# A nanobody against the cysteine protease Prp

The surface that this nanobody covers on Prp, a ribosomal processing cysteine protease from Eubacteriales, is made of one face of a helix, the loop that follows it and the edge of a strand. It mixes polar and hydrophobic side chains with exposed backbone. All structures and outcomes here are computer predictions, and none is a measurement of binding.

Target: MTKVVFRRDAEGMVSSVDILGHAGYADEGEDIVCAAITSAVQLAHIMLNDMMGLVFDTVVEQEGAHIAMDFSDDVREAAQNVLEALQMHYREMQENYPEFIQVTEV

Starting nanobody: QVQLVESGGGLVQPGGSLRLSCAASGFTLSDAWNYWVRQAPGKGPEWLSHMKKDGSSAKYTDSVKGRFTISRDNAKNTLYLQMNSLKPDDTAVYYCVALTLAEGWKQYWGQGTQVTVSS

Residues are numbered sequentially along each chain, without an antibody numbering scheme. Each mutant is made from the running best and compared with it.

## CDR1 and CDR2 at the end of the helix

The first mutant changes the binder's tyrosine 35 to methionine, and predicted binding is greatly reduced. In CDR1, Tyr35 hydrogen bonds to His45 and Asn49 on the target helix. Methionine has no hydroxyl to offer these polar partners, which may be why the model finds no reliable placement for the mutant.

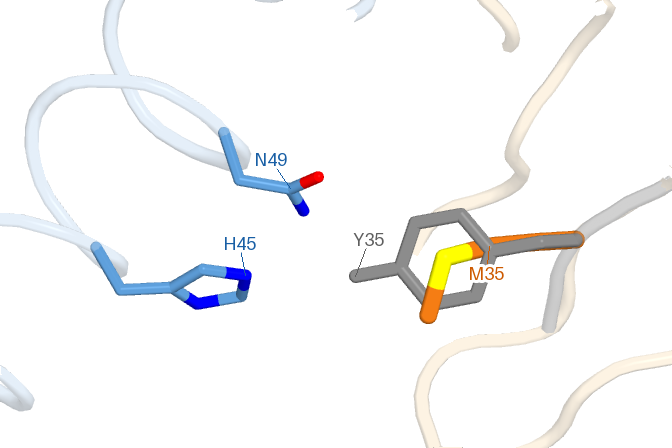
Tyrosine 35 to methionine, laid onto the earlier pose near target His45 and Asn49, with the old side chain gray, the new one orange and target residues blue. The close-ups each come from a single predicted structure, whose polar contacts are dashed; the discussion ignores those that don't recur across predictions.

With lysine 52 to serine in CDR2, the nanobody is more likely to bind, by the model. Lys52 rests against the target's Asp50 without a salt bridge, while serine makes no lasting contact. The contacts do not explain the gain, though a long, flexible side chain may be costly to hold there. This mutant becomes the running best.

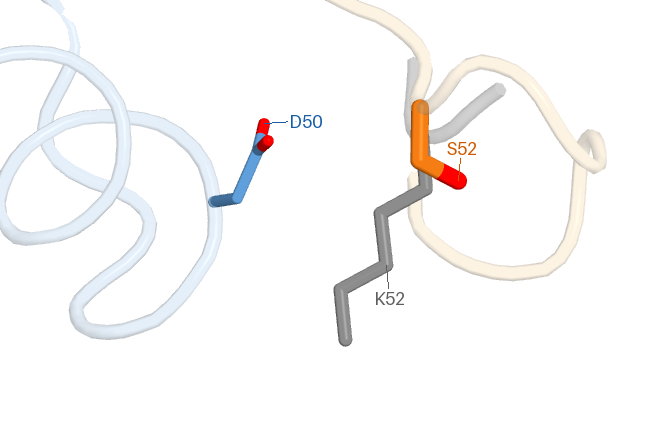
Lysine 52 to serine, beside target Asp50.

Changing histidine 50 to isoleucine, also in CDR2, has a strongly negative predicted effect. The binder's His50 lies against target Asn49, Gly53 and Val55, and hydrogen bonds to Asn49 and the backbone of Leu54. Isoleucine can form neither bond, and the pose becomes uncertain.

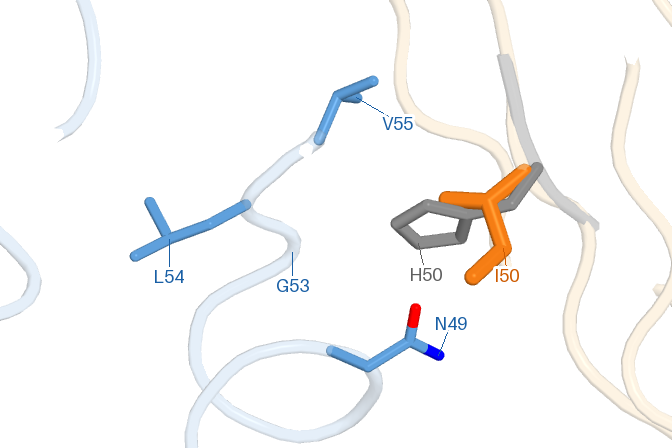
Histidine 50 to isoleucine, laid onto the earlier pose by target Asn49, Gly53, Leu54 and Val55.

The next mutant combines histidine 50 to leucine with two CDR3 replacements, leucine 99 to tyrosine and lysine 106 to aspartate. Predicted binding is sharply reduced, and no dependable pose emerges. Beforehand, Leu99 sits against target His45 and Val60, and Lys106 only grazes Gln62. Losing the hydrogen bonds of His50 could be enough, but the three effects cannot be separated.

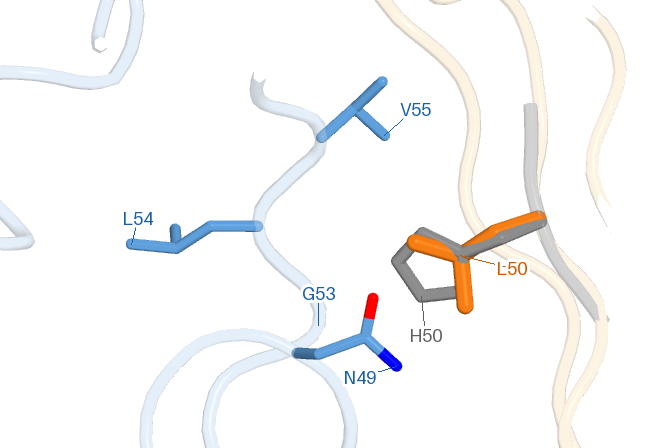
Histidine 50 to leucine, laid onto the earlier pose by target Asn49, Gly53, Leu54 and Val55.

## The target loop and the flanks of the helix

For lysine 59 to histidine in CDR2, the predicted effect is positive. Lysine simply lies against Gly53 in the target loop. Histidine keeps that contact and adds a hydrogen bond to the glycine's backbone, a plausible source of the gain. His59 joins Ser52 in the running best.

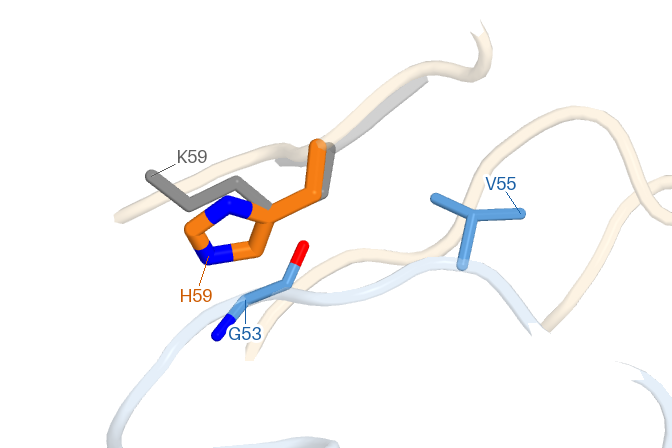
Lysine 59 to histidine, near target Gly53 and Val55.

Aspartate 31 to asparagine, histidine 59 to arginine and leucine 101 to arginine together make a mutant that is far less likely to bind, by the model. Position 31, in CDR1, has no stable target contact in either form. Arg59 still touches target Gly53 but lacks the backbone hydrogen bond. In CDR3, Arg101 retains the leucine's contact with target Gln42 and adds a hydrogen bond to His45. Trading one bond for another does not readily explain so large a fall.

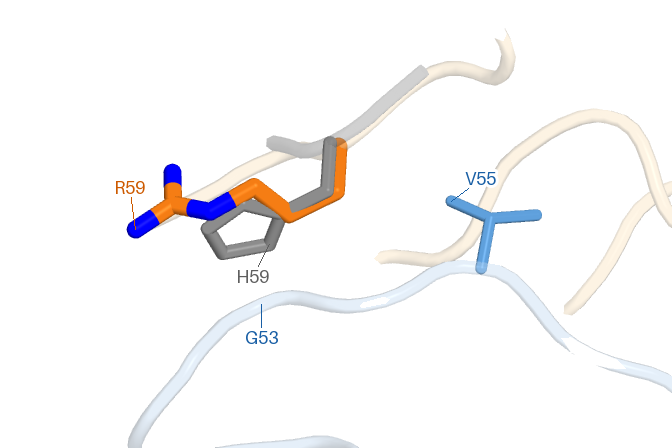
Histidine 59 to arginine, near target Gly53 and Val55.

When histidine 59 to lysine accompanies tryptophan 105 to phenylalanine and lysine 106 to proline, predicted binding is heavily reduced. The model cannot settle on a pose. Trp105, in CDR3, spans target Val41, Gln42 and His45 on the helix as well as Val60 and Ile67 on the strands. A smaller ring may underfill that site, and proline may distort CDR3. Lys59 gives up a hydrogen bond, although earlier designs hold their pose with it.

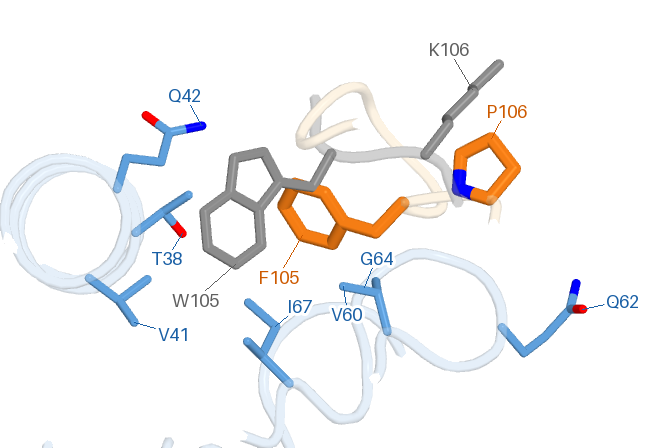
Tryptophan 105 to phenylalanine and lysine 106 to proline, with target residues including Val41, Gln42, Val60 and Ile67.

Aspartate 31 to asparagine on its own leaves predicted binding essentially unchanged. Neither side chain engages the target, so the charge here seems to matter little. This points to one or both arginines as the difficulty in the earlier mutant containing Asn31. The running best keeps Asp31.

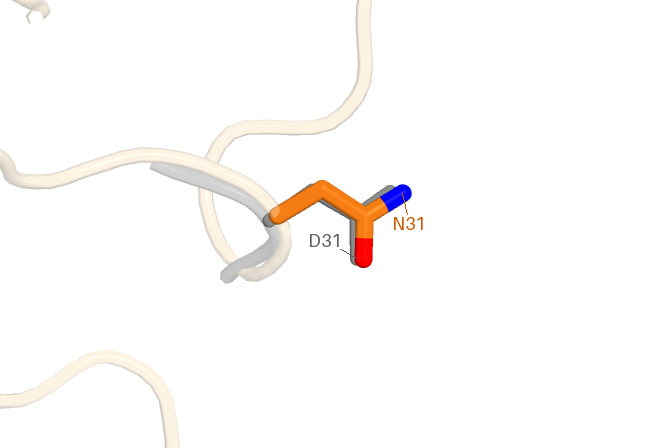
Aspartate 31 to asparagine, with no target residue close enough to draw.

## Between the helix and the strand

The predicted effect of leucine 99 to phenylalanine is negative. The ring keeps the leucine's contacts with target His45 and Val60 and also reaches Thr58, but the binder's Trp33 loses touch with His45. Added bulk may disturb the neighbouring packing by more than the new contact is worth.

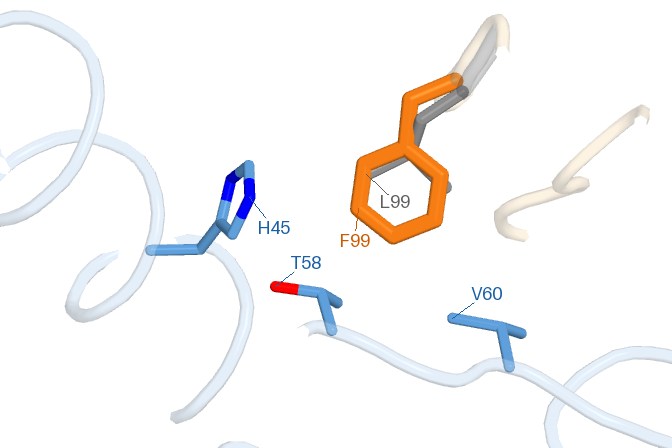
Leucine 99 to phenylalanine, among target His45, Thr58 and Val60.

A mutant carrying tyrosine 35 to asparagine, histidine 59 to tyrosine and leucine 99 to methionine is less likely to bind, by the model. Asn35 is polar but apparently too short to reach target His45 and Asn49. Tyr59 meets Gly53 without a hydrogen bond, and Met99 exchanges His45 and Val60 for Thr58.

The binder's unchanged residues are affected too. Trp33 leaves target His45, while His50 gains a bond to the backbone of Asn49 but loses its hold on Gly53 and Leu54. No single replacement can be blamed.

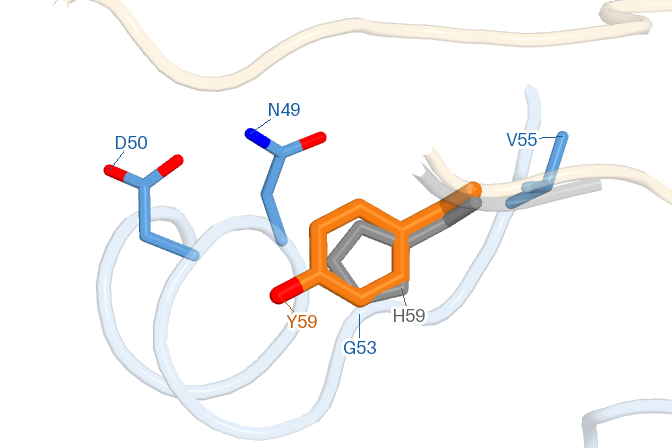
Histidine 59 to tyrosine, with target Asn49, Asp50, Gly53 and Val55.

Predicted binding is greatly reduced by tryptophan 33 to leucine in CDR1. Trp33 lies against target His45 and Asp50 and hydrogen bonds to the latter. Leucine is smaller and has no side-chain donor, so in this setting it probably leaves that stretch of helix without a partner. The mutant has no trustworthy pose.

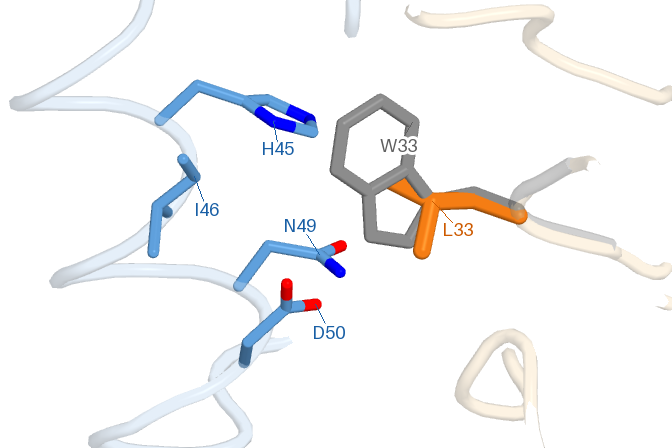
Tryptophan 33 to leucine, laid onto the earlier pose by target His45, Ile46, Asn49 and Asp50.

## The strand edge

Glutamine 107 to threonine, in CDR3, makes the nanobody much less likely to bind, by the model. Gln107 hydrogen bonds to the backbone of target Thr58, and a long side chain ending in an amide is well suited to an exposed strand edge. Threonine probably lacks the reach, and the model no longer places the binder with confidence.

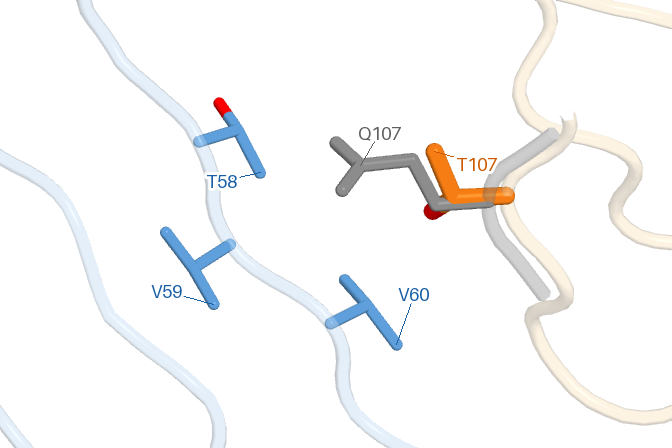
Glutamine 107 to threonine, laid onto the earlier pose along target Thr58, Val59 and Val60.

For leucine 99 to isoleucine, lysine 106 to aspartate and glutamine 107 to aspartate combined, the predicted effect is strongly negative. Ile99 touches target Thr58 in place of His45 and Val60. Asp107 lies against Val60 and bonds to its backbone, giving up the bond to Thr58, and the binder's framework Thr61 loses target Val55. Asp106 brushes Val60 and Glu63, so charge repulsion may contribute, though no cause is isolated.

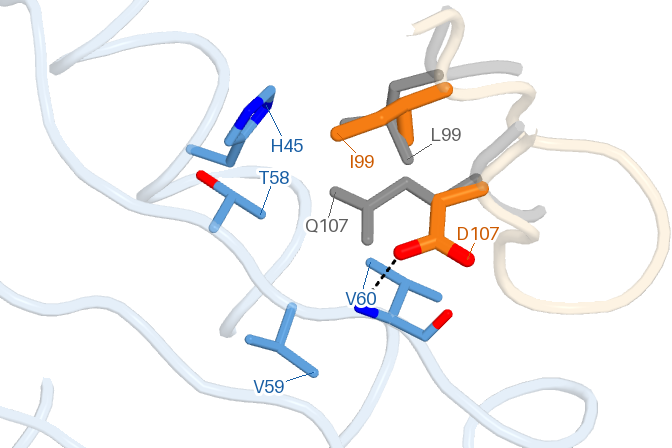
Glutamine 107 to aspartate and leucine 99 to isoleucine, near target His45, Thr58, Val59 and Val60.

## The loop and the helix face

With the binder's histidine 50 to aspartate, predicted binding is severely reduced and the pose is unreliable. Aspartate is polar, but it lacks the flat ring that fits against target Asn49, Gly53 and Val55, and it cannot normally donate a hydrogen bond to the backbone of Leu54. Taken with the isoleucine and leucine mutants, this suggests that the site needs both shape and hydrogen bonding.

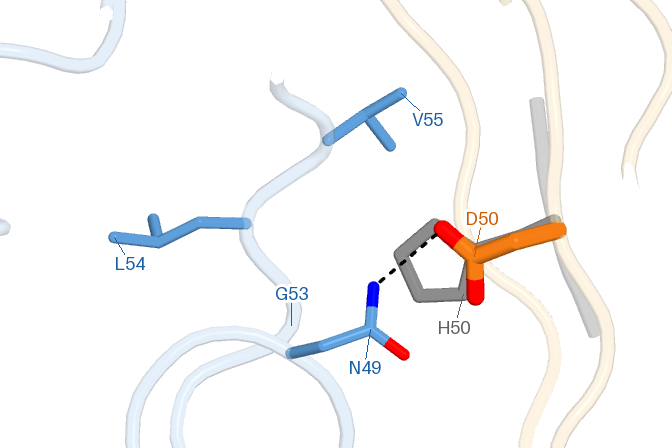
Histidine 50 to aspartate, by target Asn49, Gly53, Leu54 and Val55.

Tryptophan 105 to asparagine yields a mutant far less likely to bind, by the model. A small amide can hardly replace the broad ring against target Val41, Val60 and Ile67. The loss of this hydrophobic packing probably explains why no convincing pose is found.

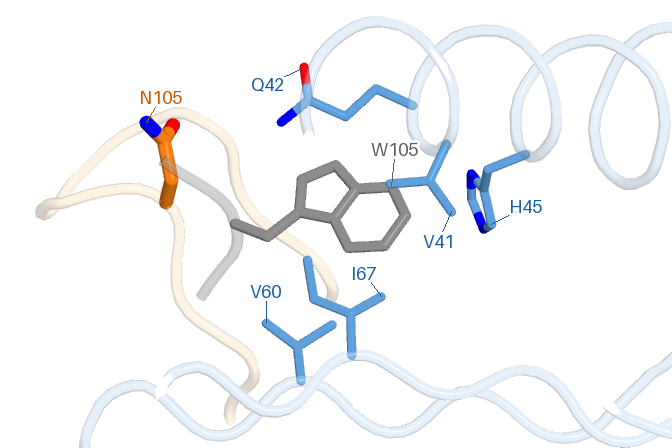
Tryptophan 105 to asparagine, laid onto the earlier pose among target Val41, Gln42, His45, Val60 and Ile67.

The next mutant brings together tryptophan 33 to leucine, histidine 59 to arginine and leucine 101 to arginine, and predicted binding is improved. Leu33 only skims the target helix, and Arg59 touches Gly53 without a hydrogen bond. Where Leu101 meets just Gln42, Arg101 runs along target Gln42, His45 and Ile46, hydrogen bonds to His45 and forms a salt bridge with Asp50. The binder's Tyr35 and Leu99 both let go of His45.

Leu33 fares badly alone, as do the two arginines in a mutant that retains Trp33. A reasonable inference is that removing the tryptophan makes room for Arg101 to take over its partners, His45 and Asp50. The share of Arg59 is unknown. All three replacements enter the running best.

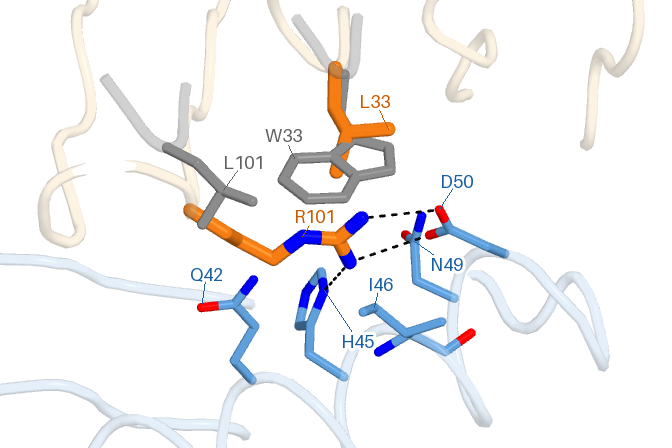
Leucine 101 to arginine and tryptophan 33 to leucine, along target Gln42, His45, Ile46, Asn49 and Asp50.

On this background, tryptophan 105 to tyrosine has a large negative predicted effect, leaving the pose in doubt. Tyrosine is aromatic, but its single ring probably cannot cover the site from target Val41 and His45 across to Val60 and Ile67. Inadequate filling would also fit the phenylalanine and asparagine mutants.

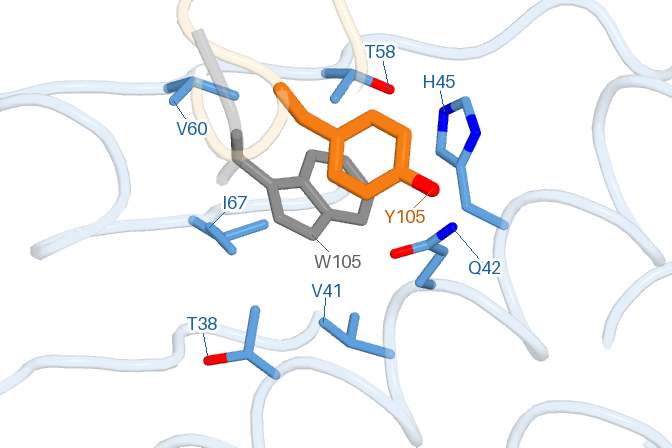
Tryptophan 105 to tyrosine, laid onto the earlier pose with target residues including Val41, Gln42, His45, Val60 and Ile67.

## What the Prp surface asks of a binder

The best design overall differs from the start by Leu33, Ser52, Arg59 and Arg101. Its interface is modelled with confidence, and it is far more likely to bind than the starting nanobody, by the model.

Final nanobody: QVQLVESGGGLVQPGGSLRLSCAASGFTLSDALNYWVRQAPGKGPEWLSHMSKDGSSARYTDSVKGRFTISRDNAKNTLYLQMNSLKPDDTAVYYCVALTRAEGWKQYWGQGTQVTVSS

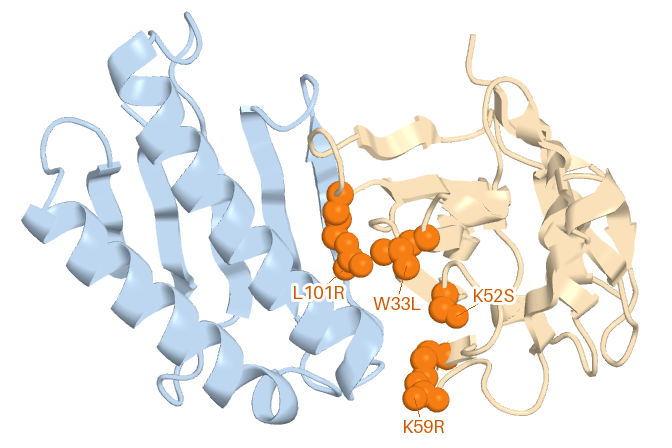
The whole final complex, with the target pale blue, the binder pale orange and side chains that differ from the start as orange spheres.

The predictions favor a large aromatic, Trp105, between the target's helix and strands. They favor hydrogen-bonding side chains of the right reach and shape: Tyr35 for target Asn49, His50 for Asn49 and the loop backbone, and Gln107 for the strand edge. The framework's Trp47 covers target Phe56 to Thr58 and its Thr61 meets Val55, though neither is varied.

Target His45 and Asp50 appear to need a long or broad hydrogen-bond donor, either Trp33 or, in the best design, Arg101 with a smaller residue at 33. Serine is preferred to lysine at binder position 52. At 59, histidine outdoes lysine, while arginine appears in an improved design only alongside Leu33 and Arg101.

The predictions argue against shrinking Trp105, shortening Gln107, replacing Tyr35 or His50, putting a bulky ring at 99, and removing Trp33 without giving the helix another partner.